Student: How can an antibody grip a largely helical surface where arginines and lysines lie among acidic residues? The target is a Fusobacterium chorismate mutase: MKEELNLEEIRKDIDRIDREMAKLFEERMNVIMKVAEYKKINNMPVKDRAREERVLEKANHIIENKKYVSGFQKILRDIMDFSCELQDEELKK

The starting antibody Fv is: VH: EVQLVESGGGLIQPGGSLRLSCVVSGFTLSTYSISWIRQAPGKGLEWVSVIELSGSGQYADSVKGRFTISRDSSQNTLYLQMNSLRAEDTAVYYCARLAPEDDAWGQGTLVTVSS VL: DIQMTQSPSPLSASVGDRVTITCQASQDISDDLNWYQQKPGKAPKLLIHDASTLQAGVPSRFSGSGSGTDFTFTISSLQPEDIATYYCQQGLSWPLTFGGGTKVEIK

Folding the sequences together gives this model.
């Protein structure tokens, strides 16, 4: 009997991917701390709304399966909002 | 093929109202921010408004409180409600997708505000 | 608001000339600067985004450079079909703003 789909193997792939996503999230947040320092030195606002829209729109080129684009944009917006919270906290120090 | 088609322009008296429509095709409306840009006869380009991915509108100071941008993603249509129109609002109005590498503009619709 | 000051306006040149248009932002916009071409009766067309990146299909005689507040748009060898008005536009913050435009004519 051939097993074309195996839920346990599929779940192992998801677990691996989730770990990579967590590592990338941490790396992104570490880089964001450098952005906070730049903005502090240059007296820039934390949030650039027009630029954020442009960043989100790049998902239309990055994501090949277009049915995933809006979901990724929602998630990335939340990541950017959290990033602004971290930047605000650092600027107070 | 990506297309944006504006309609709803015309001649209106000062203080009047018009609603512009922009019907889009060839892309998902809700994954791009879409702007209205206007150009008075013989003049340069002026950004008017954008609908952000969230559905929130942003406006140029010259139109704040008078214009409202909205969208209906089920009909692939963007709207600009223009109230309390003034002579200085006379222009060709473009809807445009200003995204990097994904620039697309409609043909424009003329709004003339005159007594 | 970020003001965009564009010069010269207008500009006359001969076919084959190097044409240079400058754009100055009222504050640091990094590389968030776009260049548009508009021919009479037509909608604007994006030529260059992020100061120096050519759009697909745009001839290599068009180029852009700059960062911060000072930006340059160049046509290395002016062609008859390049007769148009050119606009710079900052994309950093709302409201988006355009330069006043440079009408390029053949003498």
């Amino acid at each position: 009997m051939k097993e074309e789909l195996n839920l346990e193997e599929i779940r192992k792939d998801i677990d691996r991917i989730d770990r990579e996503m967590a590592k990338l999230f941490e790396e992104r947040m570490n880089v964001i701390m450098k952005v906070a320092e730049y903005k502090k030195i240059n007296n820039m606002p934390v949030k650039d709304r027009a630029r954020e829209e442009r960043v989100l729109e790049k998902a239309n080129h990055i994501i090949e399966n277009k049915k995933y684009v809006s979901g990724f944009q929602k998630i990335l917006r939340d990541i950017m909002d959290f990033s602004c919270e971290l930047q605000d906290e650092e600027l107070k120090k | 093929e990506v297309q944006l088609v504006e309609s709803g322009g015309g001649l209106i008296q000062p203080g009047g109202s018009l609603r512009l429509s922009c019907v889009v095709s060839g892309f998902t409306l809700s994954t791009y921010s879409i702007s209205w840009i206007r150009q008075a006869p013989g003049k340069g380009l002026e950004w008017v408004s954008v609908i952000e991915l969230s559905g929130s509108g942003q406006y140029a100071d010259s139109v704040k409180g008078r214009f409202t941008i909205s969208r209906d993603s089920s009909q692939n249509t963007l709207y600009l409600q223009m109230n309390s129109l003034r002579a200085e609002d006379t222009a060709v109005y473009y809807c445009a997708r200003l995204a990097p590498e994904d620039d697309a503009w409609g043909q424009g619709t003329l709004v003339t505000v005159s007594s | 608001d970020i003001q965009m000051t564009q010069s010269p306006s207008p500009l006359s040149a001969s076919v084959g000339d190097r044409v240079t248009i400058t754009c100055q932002a009222s504050q640091d916009i990094s590389d968030d600067l776009n260049w548009y071409q508009q021919k009479p009766g037509k909608a604007p067309k994006l030529l260059i985004h992020d100061a120096s990146t050519l759009q697909a299909g745009v001839p290599s005689r068009f180029s852009g450079s700059g960062s911060g507040t000072d930006f340059t748009f160049t046509i290395s060898s002016l062609q008859p079909e390049d007769i148009a008005t050119y606009y710079c536009q900052q994309g950093l913050s709302w409201p988006l703003t355009f330069g006043g435009g440079t009408k390029v004519e053949i003498k």

Tutor: It must accommodate both charges and repay the cost of displacing water from them. Nothing here is measured; all structures and binding effects are model predictions. Numbering runs sequentially along each chain.

Student: Heavy-chain L53 rests against target L56 and makes a backbone hydrogen bond with E53. How does the substitution L53I rate: helpful, harmful or neutral?

Tutor: It is predicted to help, and becomes the working design. Isoleucine keeps those contacts and adds target Q73, so its branching probably fits better.

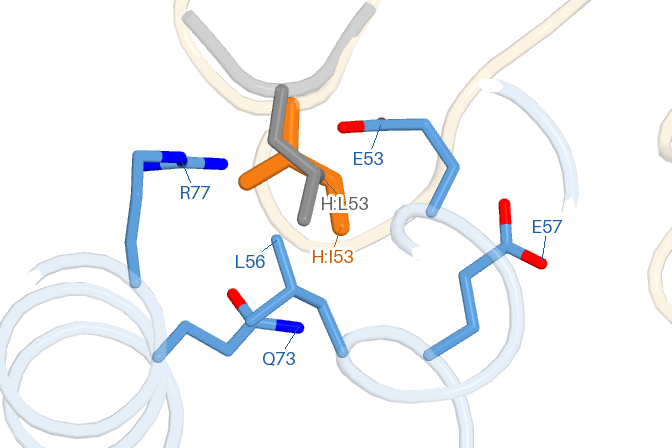
Heavy-chain L53I near target E53, L56 and Q73, with the old side chain gray, the new orange and target residues blue. Only one of the repeated predictions is pictured each time, with dashes for its possible hydrogen bonds; the text goes by what most predictions agree on, which may be fewer bonds.

Student: Heavy-chain S30 grazes target Q73, S33 meets E53 and hydrogen-bonds to E57, and I53 contacts E53, L56 and Q73. What is the binding consequence of S30T/S33Y/I53R?

Tutor: Greatly reduced predicted binding, so the working design stays. No reliable pose emerges. Larger side chains may crowd the helices, but no single substitution can be blamed.

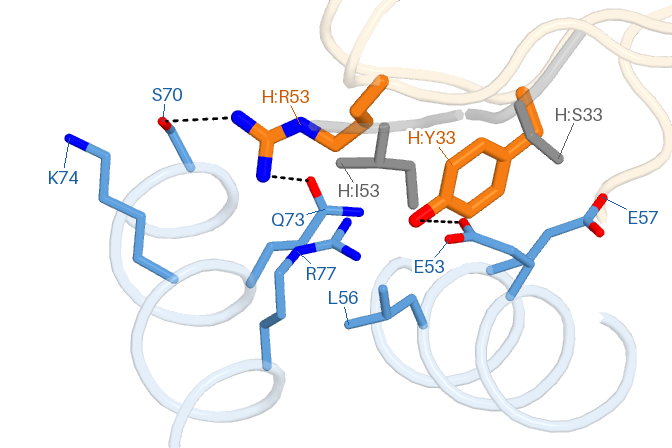
Heavy-chain I53R and S33Y near target E53, L56, E57 and Q73.

Student: Heavy-chain S54 lacks steady contact and Q58 brushes target R49; light-chain L92 touches D48 and pairs backbones with R51. Should heavy-chain S54M/Q58Y with light-chain L92V strengthen or weaken binding?

Tutor: They are predicted to strengthen it, and all join the working design. Heavy-chain M54 lies against target Q73, K74 and R77, while Y58 only brushes R49. Light-chain V92 adds a backbone bond to A50. Methionine plausibly covers the hydrocarbon stems of those long polar residues, though its contribution is not isolated.

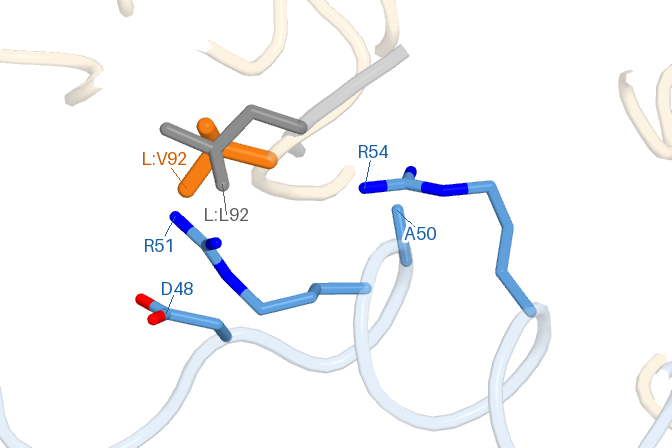
Light-chain L92V near target D48, A50 and R51.

Student: Light-chain D32 forms salt bridges with target R51 and R54, V92 contacts D48, A50 and R51, and S93 skims A50. Is D32E/V92L/S93D expected to increase affinity?

Tutor: No change is expected, and none is kept. Light-chain E32 preserves the bridges, L92 preserves the backbone bonds, and D93 bonds to target R49's backbone. Side-chain length seems flexible here.

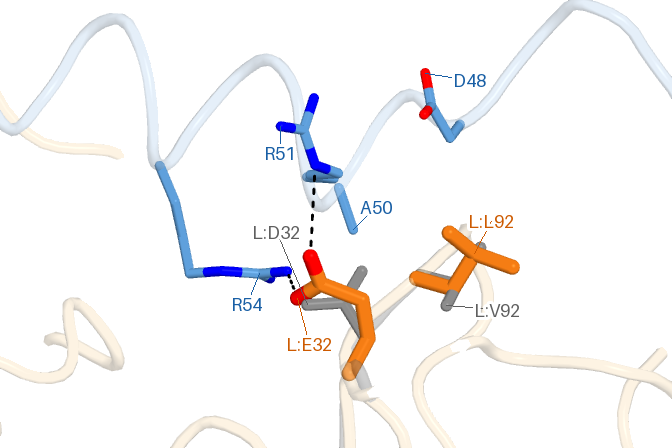
Light-chain V92L and D32E near target D48, A50, R51 and R54.

Student: How does light-chain S93D rate alone, replacing the serine that skims target A50?

Tutor: Neutral in the prediction, so serine stays. The hydrogen bond to target R49's backbone appears, but may merely replace one with water.

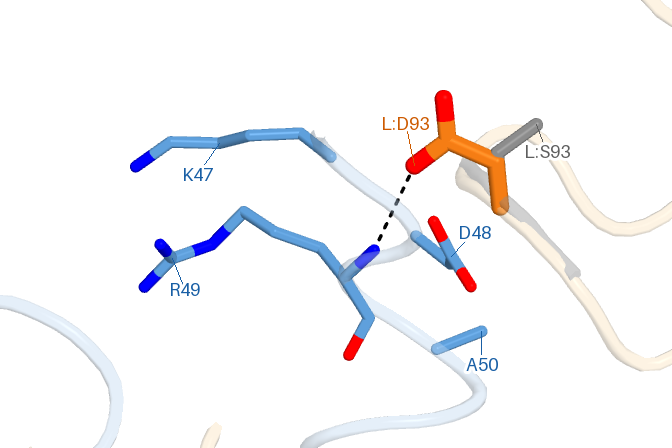
Light-chain S93D near target D48, R49 and A50.

Student: Heavy-chain Y32 lies against target E57 and N60; light-chain I29 and L96 graze R51 and A50, respectively. What follows from heavy-chain Y32L with light-chain I29L/L96A?

Tutor: Reduced predicted binding; the working design stands. Heavy-chain L32 scarcely reaches its partners, and light-chain A96 loses contact. New bonds form, including light-chain L29's backbone bond to target R51, but heavy-chain S33 loses a bond to E57 and light-chain G91 its bond to R54. Losing the ring's broad surface may contribute.

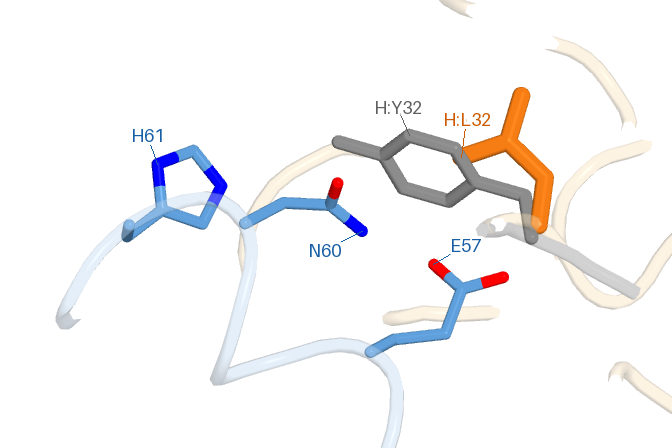
Heavy-chain Y32L near target E57, N60 and H61.

Student: Heavy-chain A99 touches target E57, light-chain D32 bridges R51 and R54, and light-chain G91's backbone bonds to R54. Would heavy-chain A99Y with light-chain D32R/G91S strengthen or weaken binding?

Tutor: They are predicted to weaken it greatly and are dropped. Heavy-chain Y99 adds contact with target K58 and H61, but light-chain S91 loses the backbone bond and R32 faces the target arginines. Repulsion replacing attraction is a likely contributor.

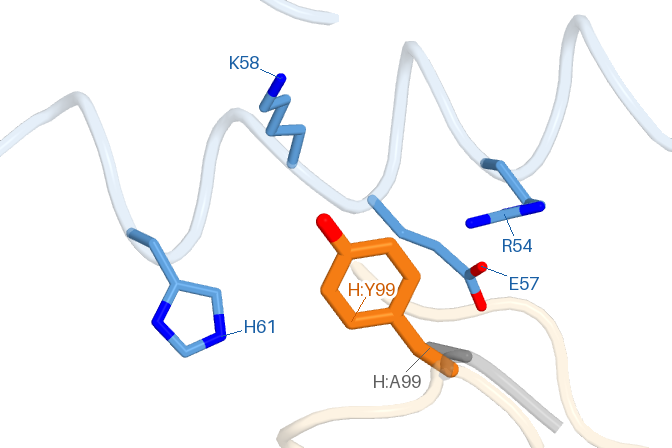
Heavy-chain A99Y near target E57, K58 and H61.

Student: Heavy-chain L29 has no steady target contact. Is L29I expected to increase affinity?

Tutor: No change is expected, so leucine stays. Isoleucine makes no contact either, and heavy-chain T31 slips off target S70 without apparent cost.

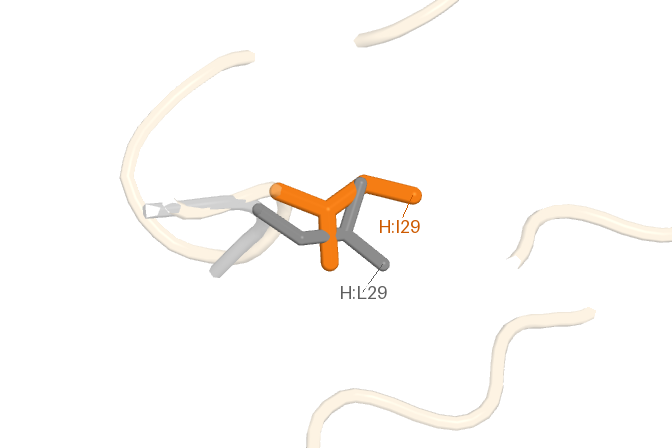
Heavy-chain L29I, with no target residue close enough to draw.

Student: Heavy-chain D102 hydrogen-bonds to target H61; light-chain S30 brushes R51, and V92 contacts D48, A50 and R51. How does heavy-chain D102P with light-chain S30Y/V92Y rate?

Tutor: It is predicted to hurt badly and is discarded. The antibody adopts a different pose, with heavy-chain P102 and light-chain Y30 out of contact and light-chain Y92 against target R51. Proline cannot replace aspartate's hydrogen bond, but the shift obscures the cause.

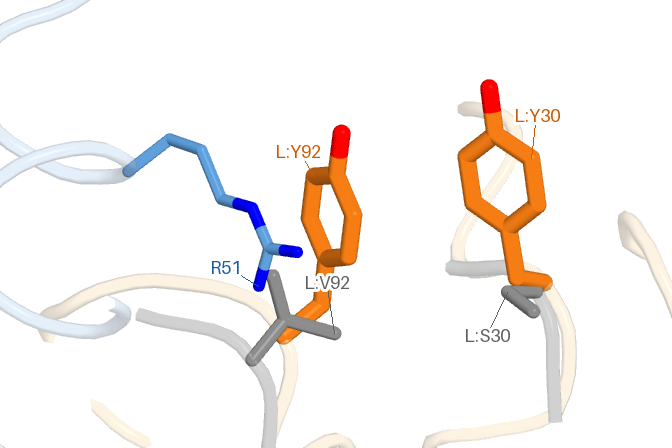
Light-chain V92Y and S30Y near target R51, with the two binders superimposed.

Student: Heavy-chain Y58 grazes target R49 and D102 bonds to H61, while light-chain D32 bridges R51 and R54. What is the consequence of heavy-chain Y58Q/D102E with light-chain D32A?

Tutor: Reduced predicted binding, so none carries forward. Heavy-chain E102 still holds target H61, but Q58 loses contact and A99 leaves E57. Light-chain A32 cannot form salt bridges, which is probably part of the cost.

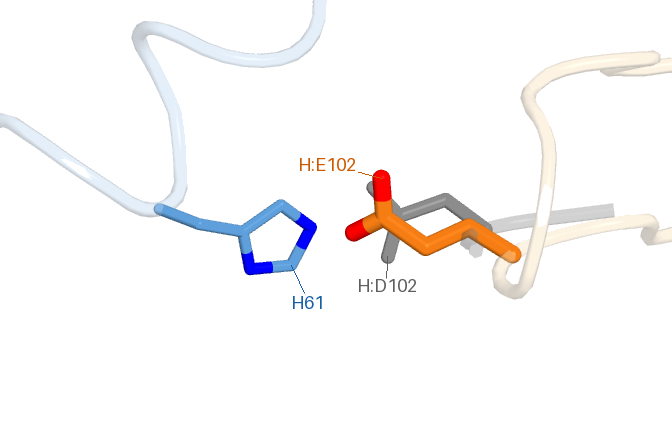
Heavy-chain D102E near target H61.

Student: Heavy-chain S30 skims target Q73, and E52 bridges R49 while lying near the like-charged E53. Light-chain W94 covers R49, A50 and E53. Should heavy-chain S30P/E52D with light-chain W94L strengthen or weaken binding?

Tutor: They are predicted to weaken it sharply, leaving the working design unchanged. With no dependable pose, I can only suspect a shortened acid, a lost ring or a constrained loop.

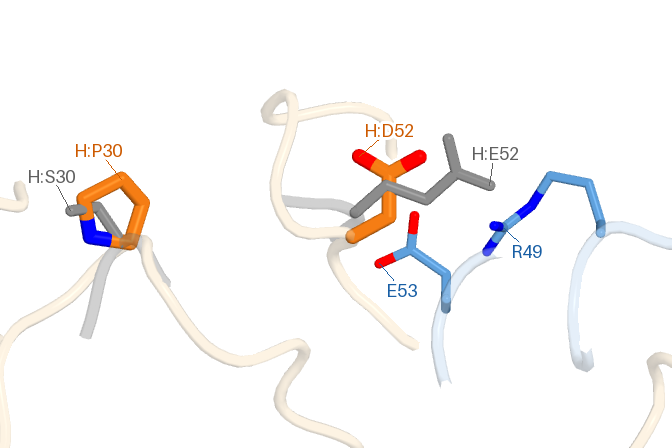
Heavy-chain E52D and S30P near target R49 and E53.

Student: Heavy-chain L29 and D103 lack steady contacts; light-chain G91 bonds to target R54 through its backbone. Is heavy-chain L29I/D103P with light-chain G91D expected to increase affinity?

Tutor: Yes, an increase is expected, and all enter the working design. Light-chain D91 takes over the salt bridge to target R54 from D32. Heavy-chain S33 gains a bond to R54, and E101 touches K58. Heavy-chain I29 and P103 remain out of contact. Giving each arginine its own acid may help, though proline could also shape its loop.

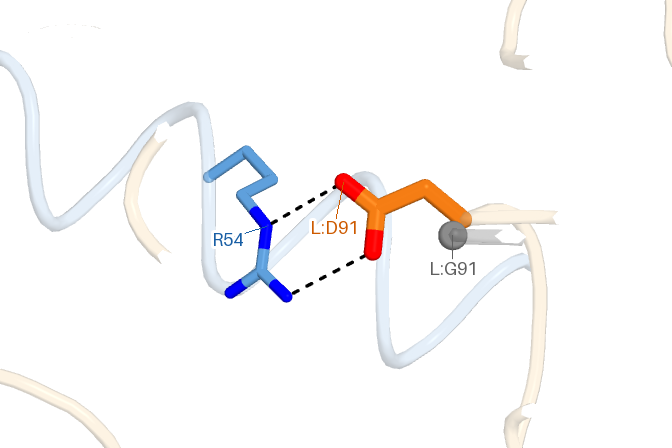
Light-chain G91D near target R54.

Student: Heavy-chain I53 contacts target E53, L56, E57 and Q73, and L98 grazes R54; light-chain W94 covers R49, A50 and E53. How does heavy-chain I53H/L98W with light-chain W94Y rate?

Tutor: It is predicted to hurt severely and is set aside. No trustworthy pose emerges, so contacts cannot explain the result.

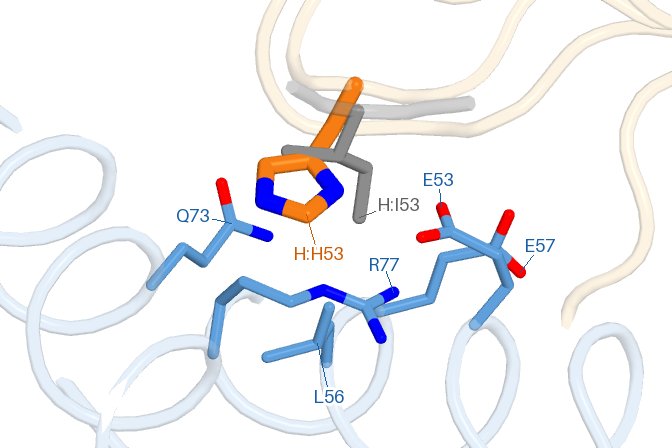
Heavy-chain I53H near target E53, L56, E57 and Q73.

Student: Heavy-chain L98 grazes target R54, light-chain D91 bridges it, and light-chain L96 brushes A50 and R54. What follows from heavy-chain L98E with light-chain D91Y/L96F?

Tutor: Much reduced predicted binding; the working design holds. Heavy-chain E98 merely skims target E57, while light-chain Y91 rests on R54 and F96 on A50. The salt bridge disappears, and heavy-chain S33 and P100 also lose R54, suggesting that this arginine's surroundings matter.

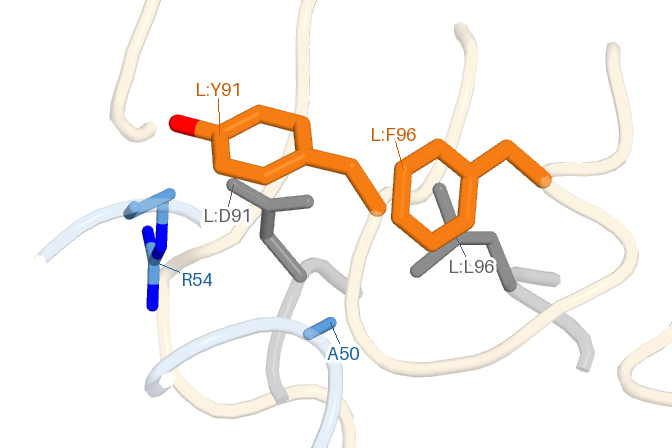
Light-chain D91Y and L96F near target A50 and R54.

Student: Light-chain S93 still skims target A50. In this working design, would S93D strengthen or weaken binding?

Tutor: Neither; predicted binding stays about the same, and serine remains. Aspartate bonds to target R49's backbone and touches D48, perhaps gaining too little to offset that neighbouring negative charge.

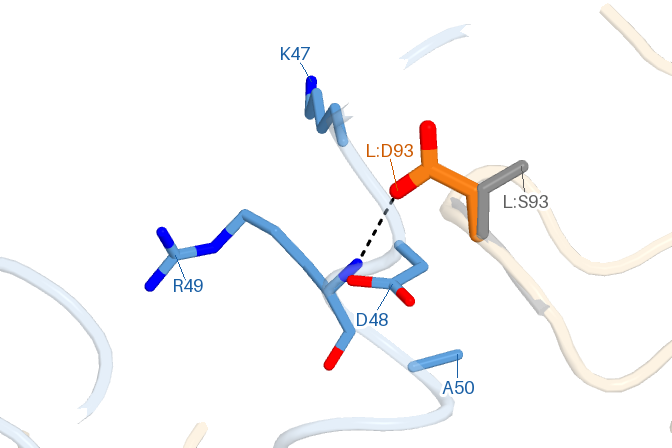
Light-chain S93D near target D48, R49 and A50.

Student: Which design is best overall?

Tutor: The one carrying heavy-chain L29I/L53I/S54M/Q58Y/D103P and light-chain G91D/L92V. Its predicted binding is far better than the starting design's, with moderate confidence in the interface: VH: EVQLVESGGGLIQPGGSLRLSCVVSGFTISTYSISWIRQAPGKGLEWVSVIEIMGSGYYADSVKGRFTISRDSSQNTLYLQMNSLRAEDTAVYYCARLAPEDPAWGQGTLVTVSS VL: DIQMTQSPSPLSASVGDRVTITCQASQDISDDLNWYQQKPGKAPKLLIHDASTLQAGVPSRFSGSGSGTDFTFTISSLQPEDIATYYCQQDVSWPLTFGGGTKVEIK

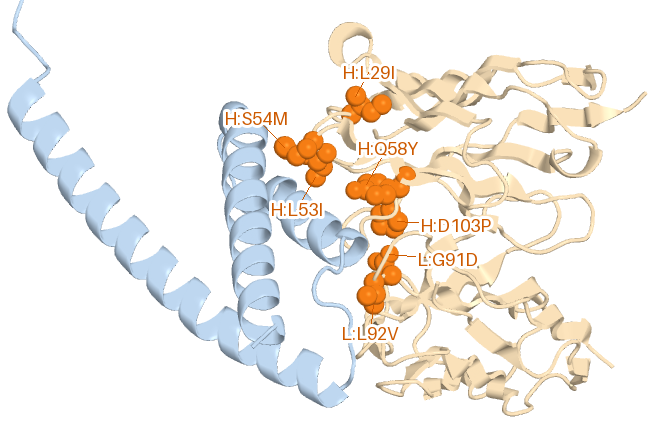
The final complex, with the target pale blue, the binder pale orange and changed side chains as orange spheres.

Student: What does this target want from a binder?

Tutor: The predictions favor acids facing its arginines: light-chain D32 at R51, light-chain D91 at R54 and heavy-chain E52 at R49, which heavy-chain Y58 also hydrogen-bonds in the final model. They favor heavy-chain isoleucine at 53 against target L56 and Q73, and probably methionine at 54 across K74 and R77.

The modelled interface also rests on small polar heavy-chain T31 and S33 bonding to target N60 and E57, heavy-chain D102 at H61, the rings of heavy-chain Y32 and light-chain W94, and backbone pairing at light-chain 92, where valine or leucine fits.

The predictions discourage removing or reversing the light-chain acids, replacing those rings, and putting arginine or histidine at heavy-chain 53, although each warning comes from combined substitutions. An extra hydrogen bond alone, as at light-chain 93, need not improve predicted binding.